The target is a DUF1795 domain-containing protein from Mucilaginibacter.

Target sequence: MFNLFRKKQIPLITHQYKNLIIALPAHWQYESEGEDQEACFDPKSKSTLRFNIIGAIPPDGISEDENLKLLIADLPYATTVHGNLLAGPAYKESEDNGTKITLITWRLIKPEKTMAVITYAVLSAEKDSTSEKEILTLIRTSLLNAQLT

Starting minibinder sequence: MSRRSDPDDPPYRVAARLPKLRRLVVEIMEYRPSGEVWKILIRVIDSAKDEEEFEAIAELLEELLRRARER

A model of the two together, with the target as the first chain:
Amino acid sequence: MFNLFRKKQIPLITHQYKNLIIALPAHWQYESEGEDQEACFDPKSKSTLRFNIIGAIPPDGISEDENLKLLIADLPYATTVHGNLLAGPAYKESEDNGTKITLITWRLIKPEKTMAVITYAVLSAEKDSTSEKEILTLIRTSLLNAQLT
Amino acid sequence: MSRRSDPDDPPYRVAARLPKLRRLVVEIMEYRPSGEVWKILIRVIDSAKDEEEFEAIAELLEELLRRARER
């Protein structure tokens, strides 16, 4: 059975944080975690999406090309709908209070301006579940349509 | 809206330690570090793999920040 219309049924709302514009599910909760980090998450889940905006203008002595290679960090990357670069995902196993977690990180790059570092944190025991795989697809789609203005 | 957790605990939002490293990096970058320091900072943003490595990197970054503030 094919139900391609289901992807269009999830309501999104647009958030703006500094120069990042990103649409995420309307039922997720969006919180500020201090001055330099935002968090967004489904209240029914322990998994959390976090992002920071970092200046991407290198100091003296680093060329544009050298800096771009550094920001991409040898990750696979693609051009987004708005002409930014989305590098990742990068997977890292970690631990929080004795519990195994998986950190899935992307870098959304507007050269010579800013980089958003986006991390989805999920329990390692749940990372391969159907529901978490669907969320990862949704997050990647949202990042490909996001904008650094 | 009620908080979601089992045990319905907001502090158990996964990876609570991640913000500390990134905040330290952002603060150090405001002091316009050298190109070599810049490269190191960009690489350590998401490098820690376990609790011991996380704490060691955080201590290093705190020392770098202290030195940057003293100049």
């Amino acid at each position: 059975m094919f139900n391609l219309f289901r992807k269009k049924q999830i309501p999104l709302i647009t958030h703006q944080y500094k120069n990042l514009i990103i649409a995420l599910p309307a039922h997720w909760q969006y919180e500020s975690e201090g001055e330099d980090q935002e968090a967004c998450f489904d209240p029914k889940s322990k998994s959390t999406l976090r992002f920071n905006i970092i200046g991407a203008i290198p100091p003296d002595g680093i060329s544009e090309d050298e800096n771009l290679k550094l920001l991409i960090a040898d990750l696979p990357y693609a051009t987004t709908v708005h002409g930014n670069l989305l590098a990742g995902p990068a997977y890292k196993e970690s631990e929080d209070n004795g519990t195994k977690i998986t950190l899935i990180t992307w870098r959304l790059i507007k050269p010579e301006k800013t980089m958003a570092v986006i991390t989805y944190a999920v329990l390692s025991a749940e990372k391969d579940s159907t529901s978490e795989k669907e969320i990862l697809t949704l997050i990647r789609t949202s990042l490909l349509n996001a904008q650094l203005t | 809206m009620s908080r979601r957790s089992d045990p319905d605990d907001p502090p158990y939002r996964v990876a609570a330690r991640l913000p500390k490293l990134r905040r330290l990096v952002v603060e150090i970058m405001e002091y316009r570090p050298s190109g070599e320091v810049w490269k190191i900072l960009i690489r350590v943003i998401d490098s820690a793999k376990d609790e011991e490595e996380f704490e060691a990197i955080a201590e290093l970054l705190e020392e770098l920040l202290r030195r940057a503030r003293e100049r």

All structures and changes in binding described here are computational predictions, and none has been checked by experiment.

## Mutant 1: G35A

G35, in the binder's second helix, only grazes target P59 and I62. When G35A is put into the starting binder, predicted affinity rises. A35 packs against target I62, and the added methyl probably supplies nonpolar contact while steadying the helix. Elsewhere, binder R13 trades its salt bridge with target E31 for contacts with S45, K46 and S47. This mutant becomes the working design.

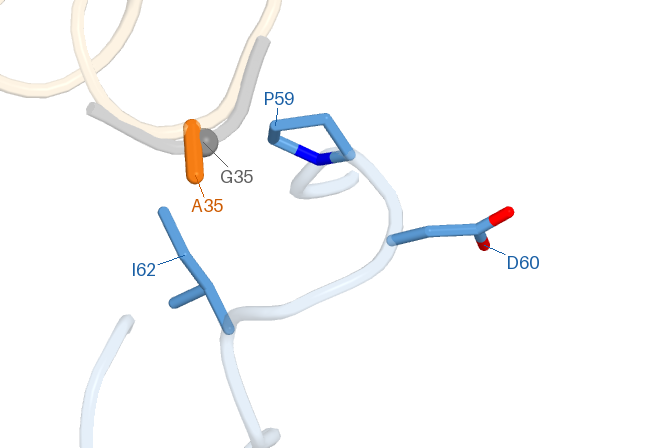
G35A beside target P59, D60 and I62, with the old residue in gray, the new one in orange and target residues in blue. These views use one predicted model apiece and draw its polar contacts as dashes; the text follows the consensus of the predictions, so the two can differ.

## Mutant 2: Y12Q

Y12, in the binder's first helix, lightly touches target K46, D96 and N97. Following Y12Q, modelled binding is essentially unaltered. Q12 only brushes target K46, and binder R17 loses a hydrogen bond to the target E95 backbone. The ring appears to contribute little, and the working design stands.

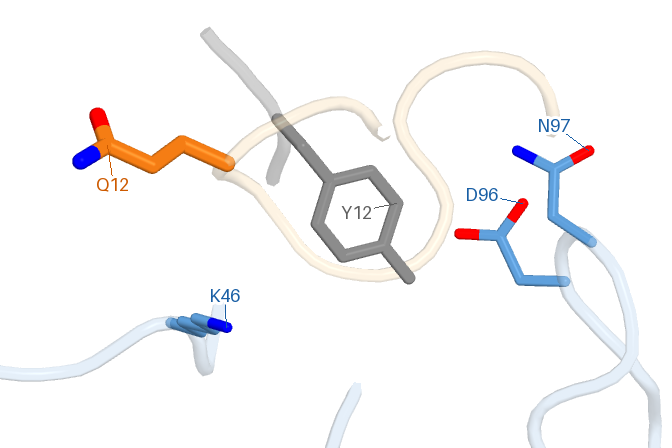
Y12Q with target K46, D96 and N97.

## Mutant 3: S47W

Binder loop residue S47 hydrogen-bonds through its backbone to target K92. With S47W, the binder is predicted to perform like the working design, which is retained. W47 finds no stable contact, and two other hydrogen bonds, to target S94 and E95, disappear. A new one from binder E51 to the target N97 backbone may partly compensate.

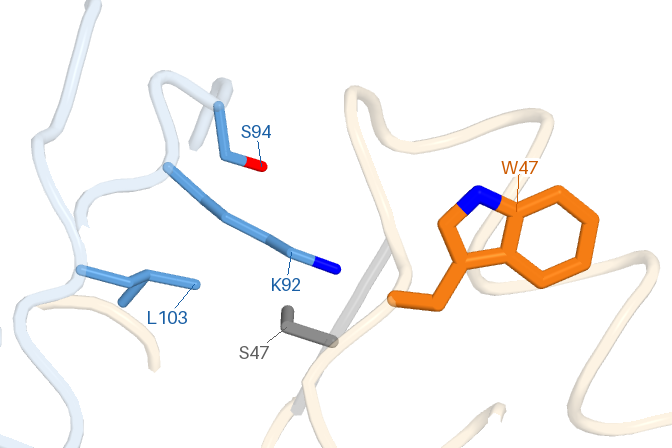
S47W with target K92, S94 and L103.

## Mutant 4: D50G

D50, in the same binder loop, makes marginal contact with target S94. Where D50G is made, computed affinity is preserved. The G50 backbone hydrogen-bonds to S94, and the carboxylate seems dispensable. The substitution is not carried forward.

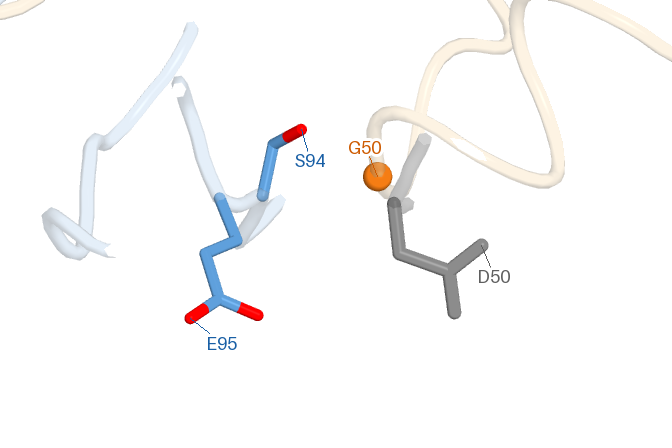
D50G with target S94 and E95.

## Mutant 5: V14A

V14, in the first helix, rests against target K46, I101 and A121, with a backbone hydrogen bond to R50. When V14A is introduced, predicted affinity holds. A14 packs against target D96 and I101 and bonds to D96 through its backbone, perhaps offsetting contacts lost by binder R13 and A15. The working design keeps valine.

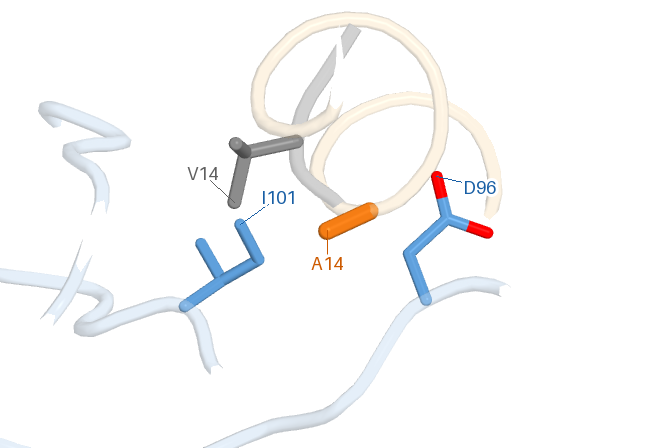
V14A with target D96 and I101, the old binder overlaid on the new pose.

## Mutant 6: Y12F

Y12F removes the hydroxyl from the binder tyrosine that skims target K46, D96 and N97. Following this substitution, predicted binding is about the same. F12 settles against target K46, D96, I101, A121, V122 and L123, while binder R13 and V14 lose their packing against K46. The gains and losses may cancel, and tyrosine stays.

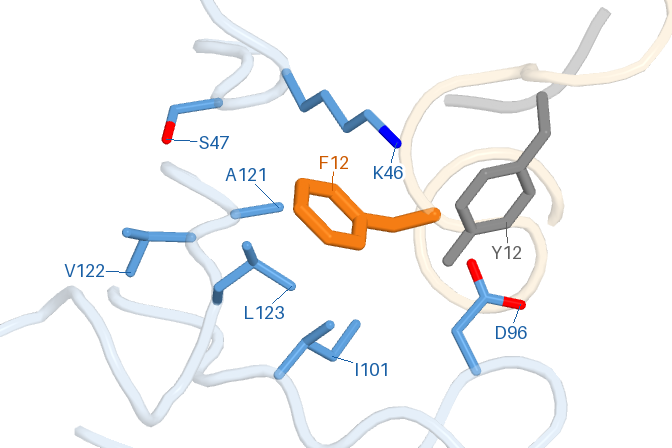
Y12F with target K46, D96, I101 and A121 to L123, the old binder overlaid on the new pose.

## Mutant 7: V14E

V14E places a charge where the binder's valine meets target K46, I101 and A121. In the model, this mutant performs like the working design and is not adopted. E14 lies against target E95, D96 and I101. Binder D9 gains a salt bridge with target K46 and binder Y12 gains packing, which may balance the contacts that binder R13 gives up.

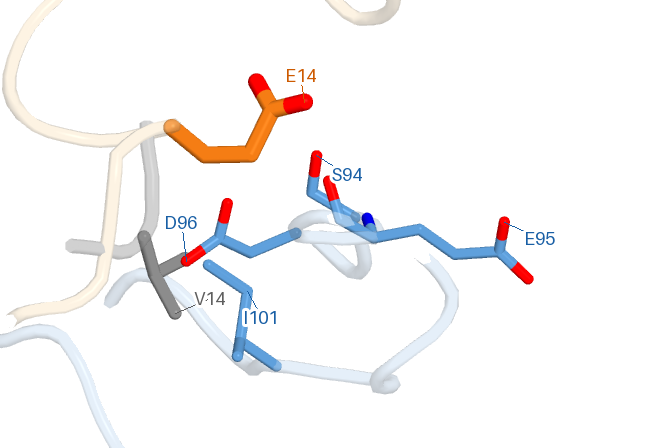
V14E with target S94, E95, D96 and I101, the old binder overlaid on the new pose.

## Mutant 8: P11I

P11, near the start of the binder's first helix, has no persistent target contact. Where P11I is made, predicted affinity climbs. I11 packs against target K46, I101, A121, V122 and L123, a largely nonpolar patch that plausibly suits a branched hydrocarbon. Binder P10 now reaches target D96 and T99, while binder R13 moves from target F41, S45 and K46 to D96. The working design becomes G35A+P11I.

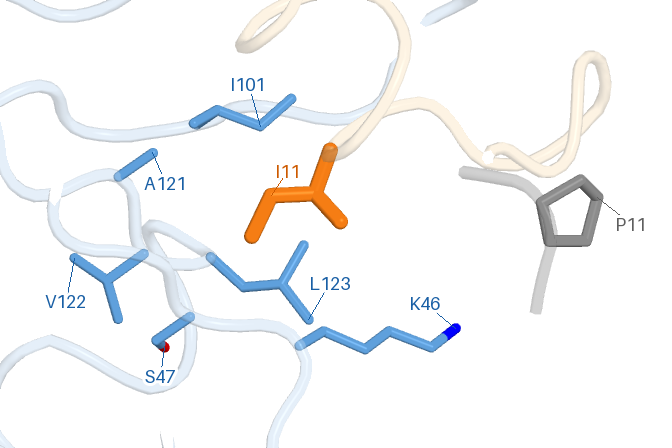
P11I with target K46, I101 and A121 to L123, the old binder overlaid on the new pose.

## Mutant 9: R3D

R3, in the binder's N-terminal loop, hydrogen-bonds to the target S45 backbone and, through its own backbone, to target E31. When R3D is put into the binder, computed affinity falls. D3 has no lasting contact, and the binder adopts a different pose. The short side chain may be unable to hold the loop in place, and R3 is kept.

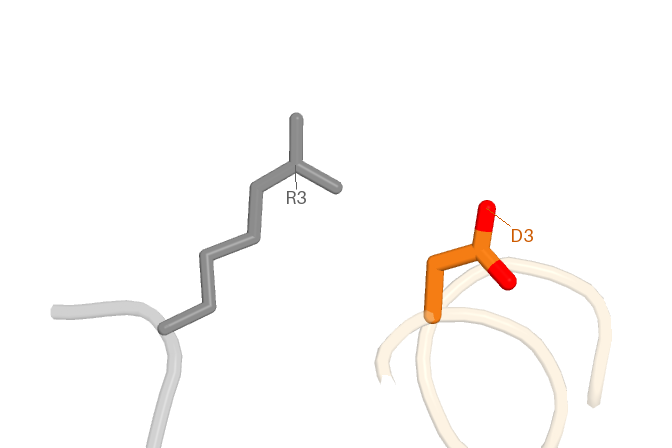
R3D, with the old binder overlaid on the new pose and no target residue close enough to draw.

## Mutant 10: R3N

R3N puts a short, neutral amide at the binder position that contacts target E31 and S45. Following this substitution, modelled binding is reduced. The pose shifts, N3 merely grazes target I57, and binder D46 no longer packs against target T105. Negative charge alone therefore seems unlikely to explain the aspartate result. The working design is unchanged.

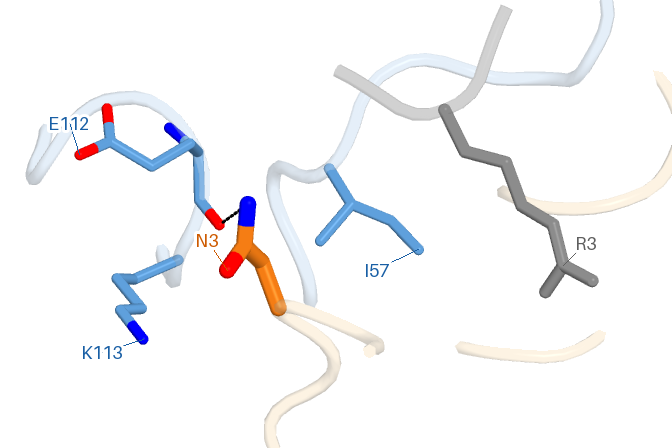
R3N with target I57, E112 and K113, the old binder overlaid on the new pose.

## Mutant 11: R3E

R3E reverses the binder's charge beside target E31 and S45, with a side chain one carbon longer than aspartate. The mutant is predicted to match the working design and is not carried forward. E3 keeps the backbone hydrogen bond to E31 but loses the bond to S45, suggesting that length and flexibility matter more here than charge.

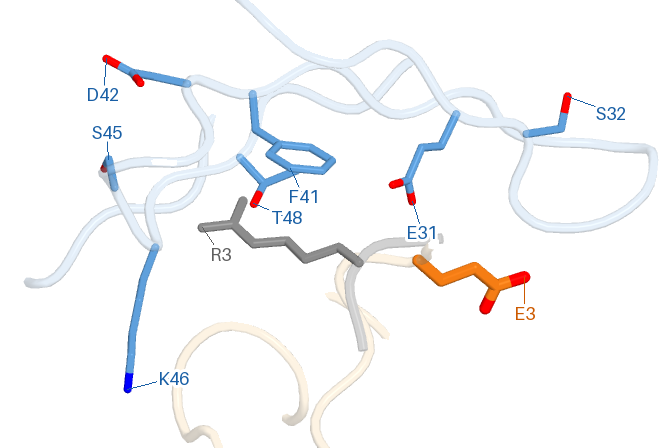
R3E with target E31, F41, S45 and K46.

## Mutant 12: W38F

W38, in the binder's second helix, lies against target loop residues A56, I57, P58, P59 and I62 and hydrogen-bonds to N67. Where W38F is made, predicted affinity drops. The binder docks differently, with F38 against target D36. Phenylalanine is smaller and lacks the indole NH, and either difference could explain the loss. W38 is retained.

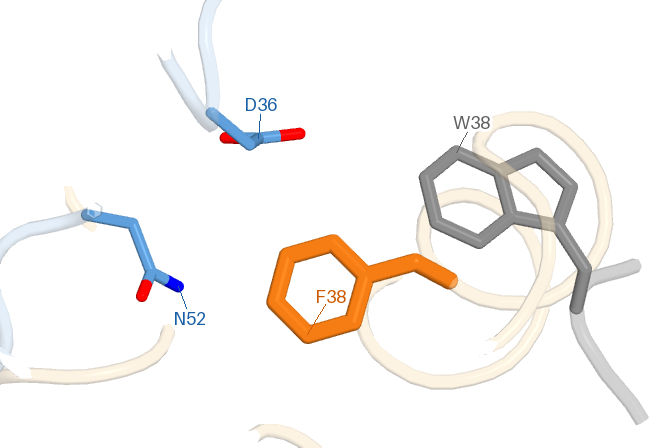
W38F with target D36 and N52, the old binder overlaid on the new pose.

## Mutant 13: P10Y

P10, at the start of the binder's first helix, packs against target D96 and T99. When P10Y is introduced, predicted affinity falls sharply. No reliable bound arrangement emerges, so contacts cannot explain the result. Tyrosine may be too bulky, or proline's rigidity may be needed. The working design keeps P10.

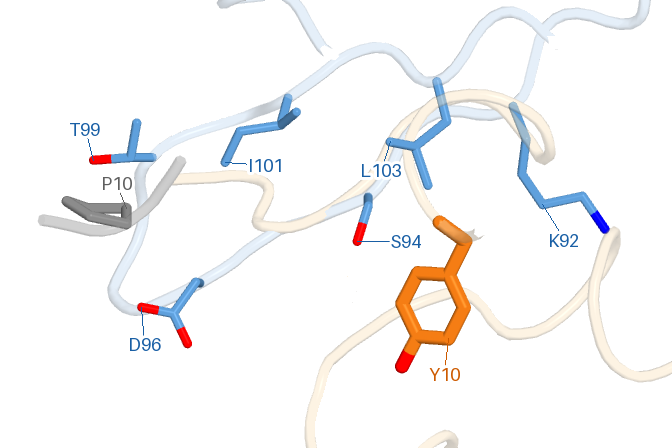
P10Y overlaid on the earlier design's pose, with target residues including D96, T99 and I101.

## Mutant 14: R3F

R3F swaps an aromatic ring for the binder arginine that bonds to target E31 and S45. Following this substitution, computed binding is greatly reduced. In a different pose, F3 packs against target K113 and bonds to it through the backbone. The result fits a preference for a long, flexible, polar residue, and R3 stays.

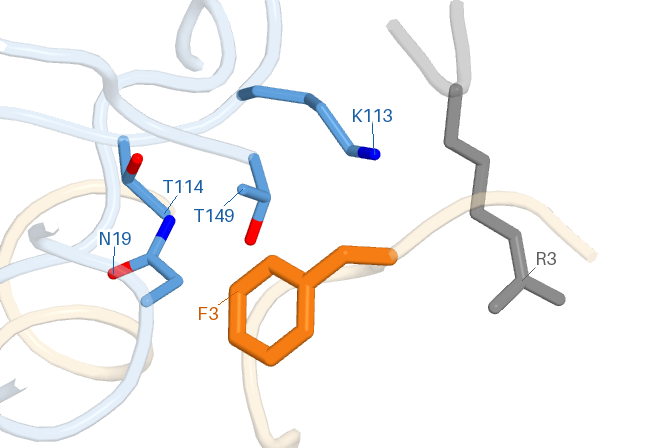
R3F with target N19, K113, T114 and T149, the old binder overlaid on the new pose.

## Mutant 15: R22F

R22, in the binder's first helix, hydrogen-bonds to target strand residues N52 and T119 and packs against N52 and V117. With R22F, the binder is predicted to underperform the working design. The pose changes, placing F22 against target I54, L70 and L71. This nonpolar contact apparently cannot replace arginine's hydrogen bonds, and R22 is kept.

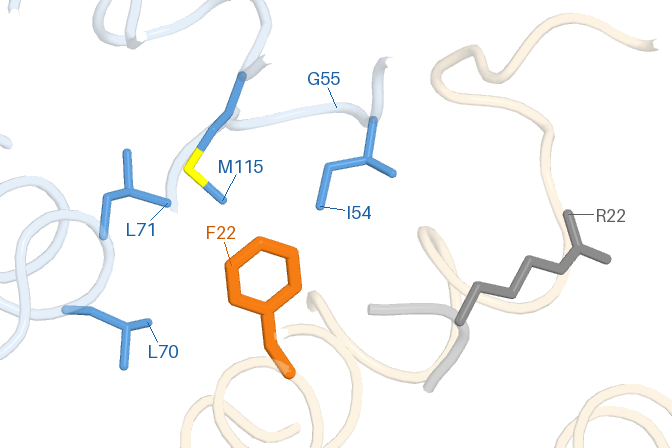
R22F with target I54, G55, L70, L71 and M115, the old binder overlaid on the new pose.

## Mutant 16: W38S

W38S removes the binder ring that covers target A56 to P59 and I62 and bonds to N67. Where it is made, modelled affinity declines. S38 hydrogen-bonds to target Q37 in another pose. As with phenylalanine, the original contacts vanish, suggesting that tryptophan anchors this end of the interface. The substitution is set aside.

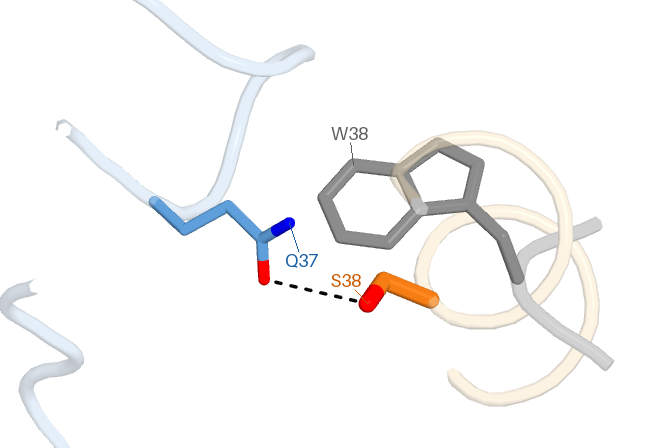
W38S with target Q37, the old binder overlaid on the new pose.

## Mutant 17: I42V

I42, in the binder's second helix, sits against target helix residues L70 and L71, and its backbone bonds to R107. When I42V is put into the binder, predicted affinity falls steeply. The pose changes and V42 makes no consistent contact. Valine may be too short to reach the leucines, although the effect is large for one carbon. I42 remains.

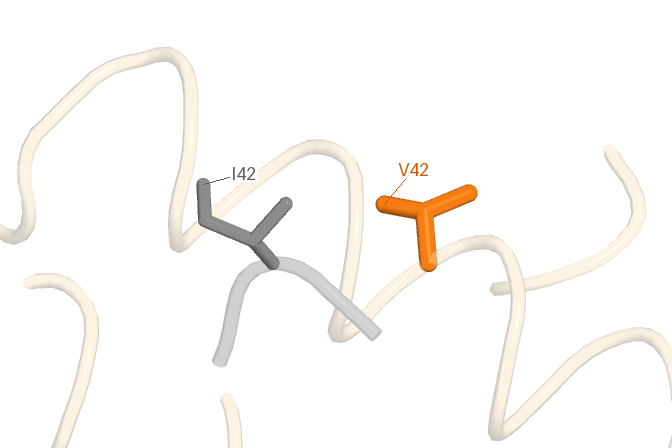
I42V, with the old binder overlaid on the new pose and no target residue near enough to show.

## Mutant 18: P19N

P19, within the binder's first helix, packs against target Q37. Following P19N, predicted binding is greatly enhanced. N19 keeps that contact and adds a hydrogen bond to target N52, and removing proline may also relieve helix strain. Binder R4, V14 and R22 gain contacts with target S47, S94 and I54, respectively, while binder R22, I42 and K49 lose contacts with target V117, R107 and S94. The substitution joins the working design.

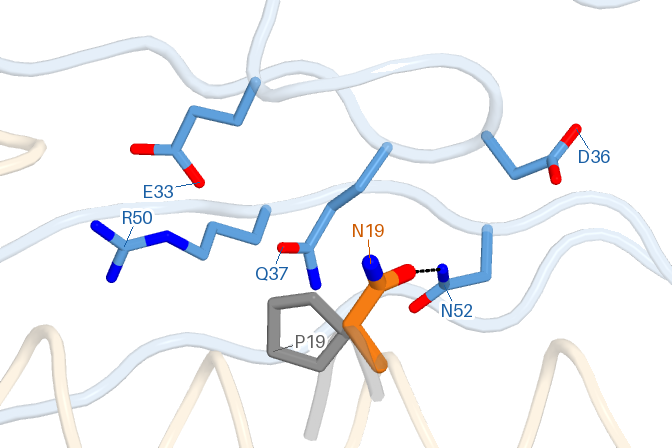
P19N with target E33, D36, Q37, R50 and N52.

## Final design and target preferences

The best design is G35A+P11I+P19N. It is predicted to bind far better than the starting binder, and its interface is modelled with confidence.

Final sequence: MSRRSDPDDPIYRVAARLNKLRRLVVEIMEYRPSAEVWKILIRVIDSAKDEEEFEAIAELLEELLRRARER

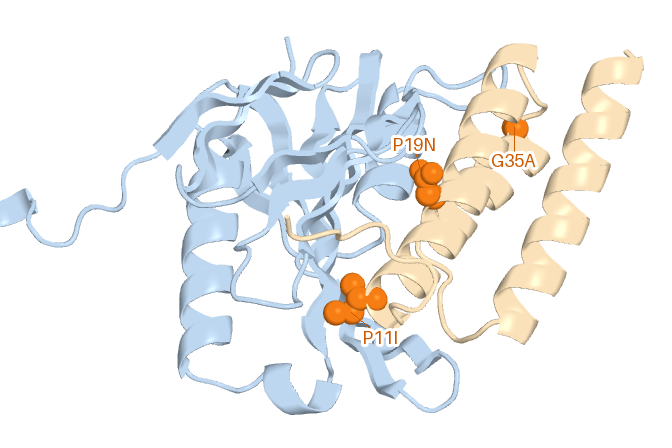
The final complex, with the target in pale blue, the binder in pale orange and the side chains that differ from the start as orange spheres.

The predictions favor nonpolar binder side chains at three sites on the target. I11 covers the patch formed by target I101 and A121 to L123, and I42 meets target L70 and L71. W38 lies along the target loop from A56 to I62, with the small A35 beside it. Against the target's strands, the models favor hydrogen-bonding residues, with binder N19 and R22 both engaging target N52 and R22 also reaching T119. Binder R13, R17, K39 and D46 form salt bridges in the final model, but no mutant tests their importance.

Binder positions 12, 14, 47 and 50 tolerate the substitutions tried, without predicted gain. Position 3 does best with arginine or glutamate before P19N is added, although in the final model it is binder R4 that contacts target S45. The predictions argue against short or aromatic residues at position 3, tyrosine in place of P10, proline at 19, phenylalanine at 22, and smaller side chains at 38 or 42.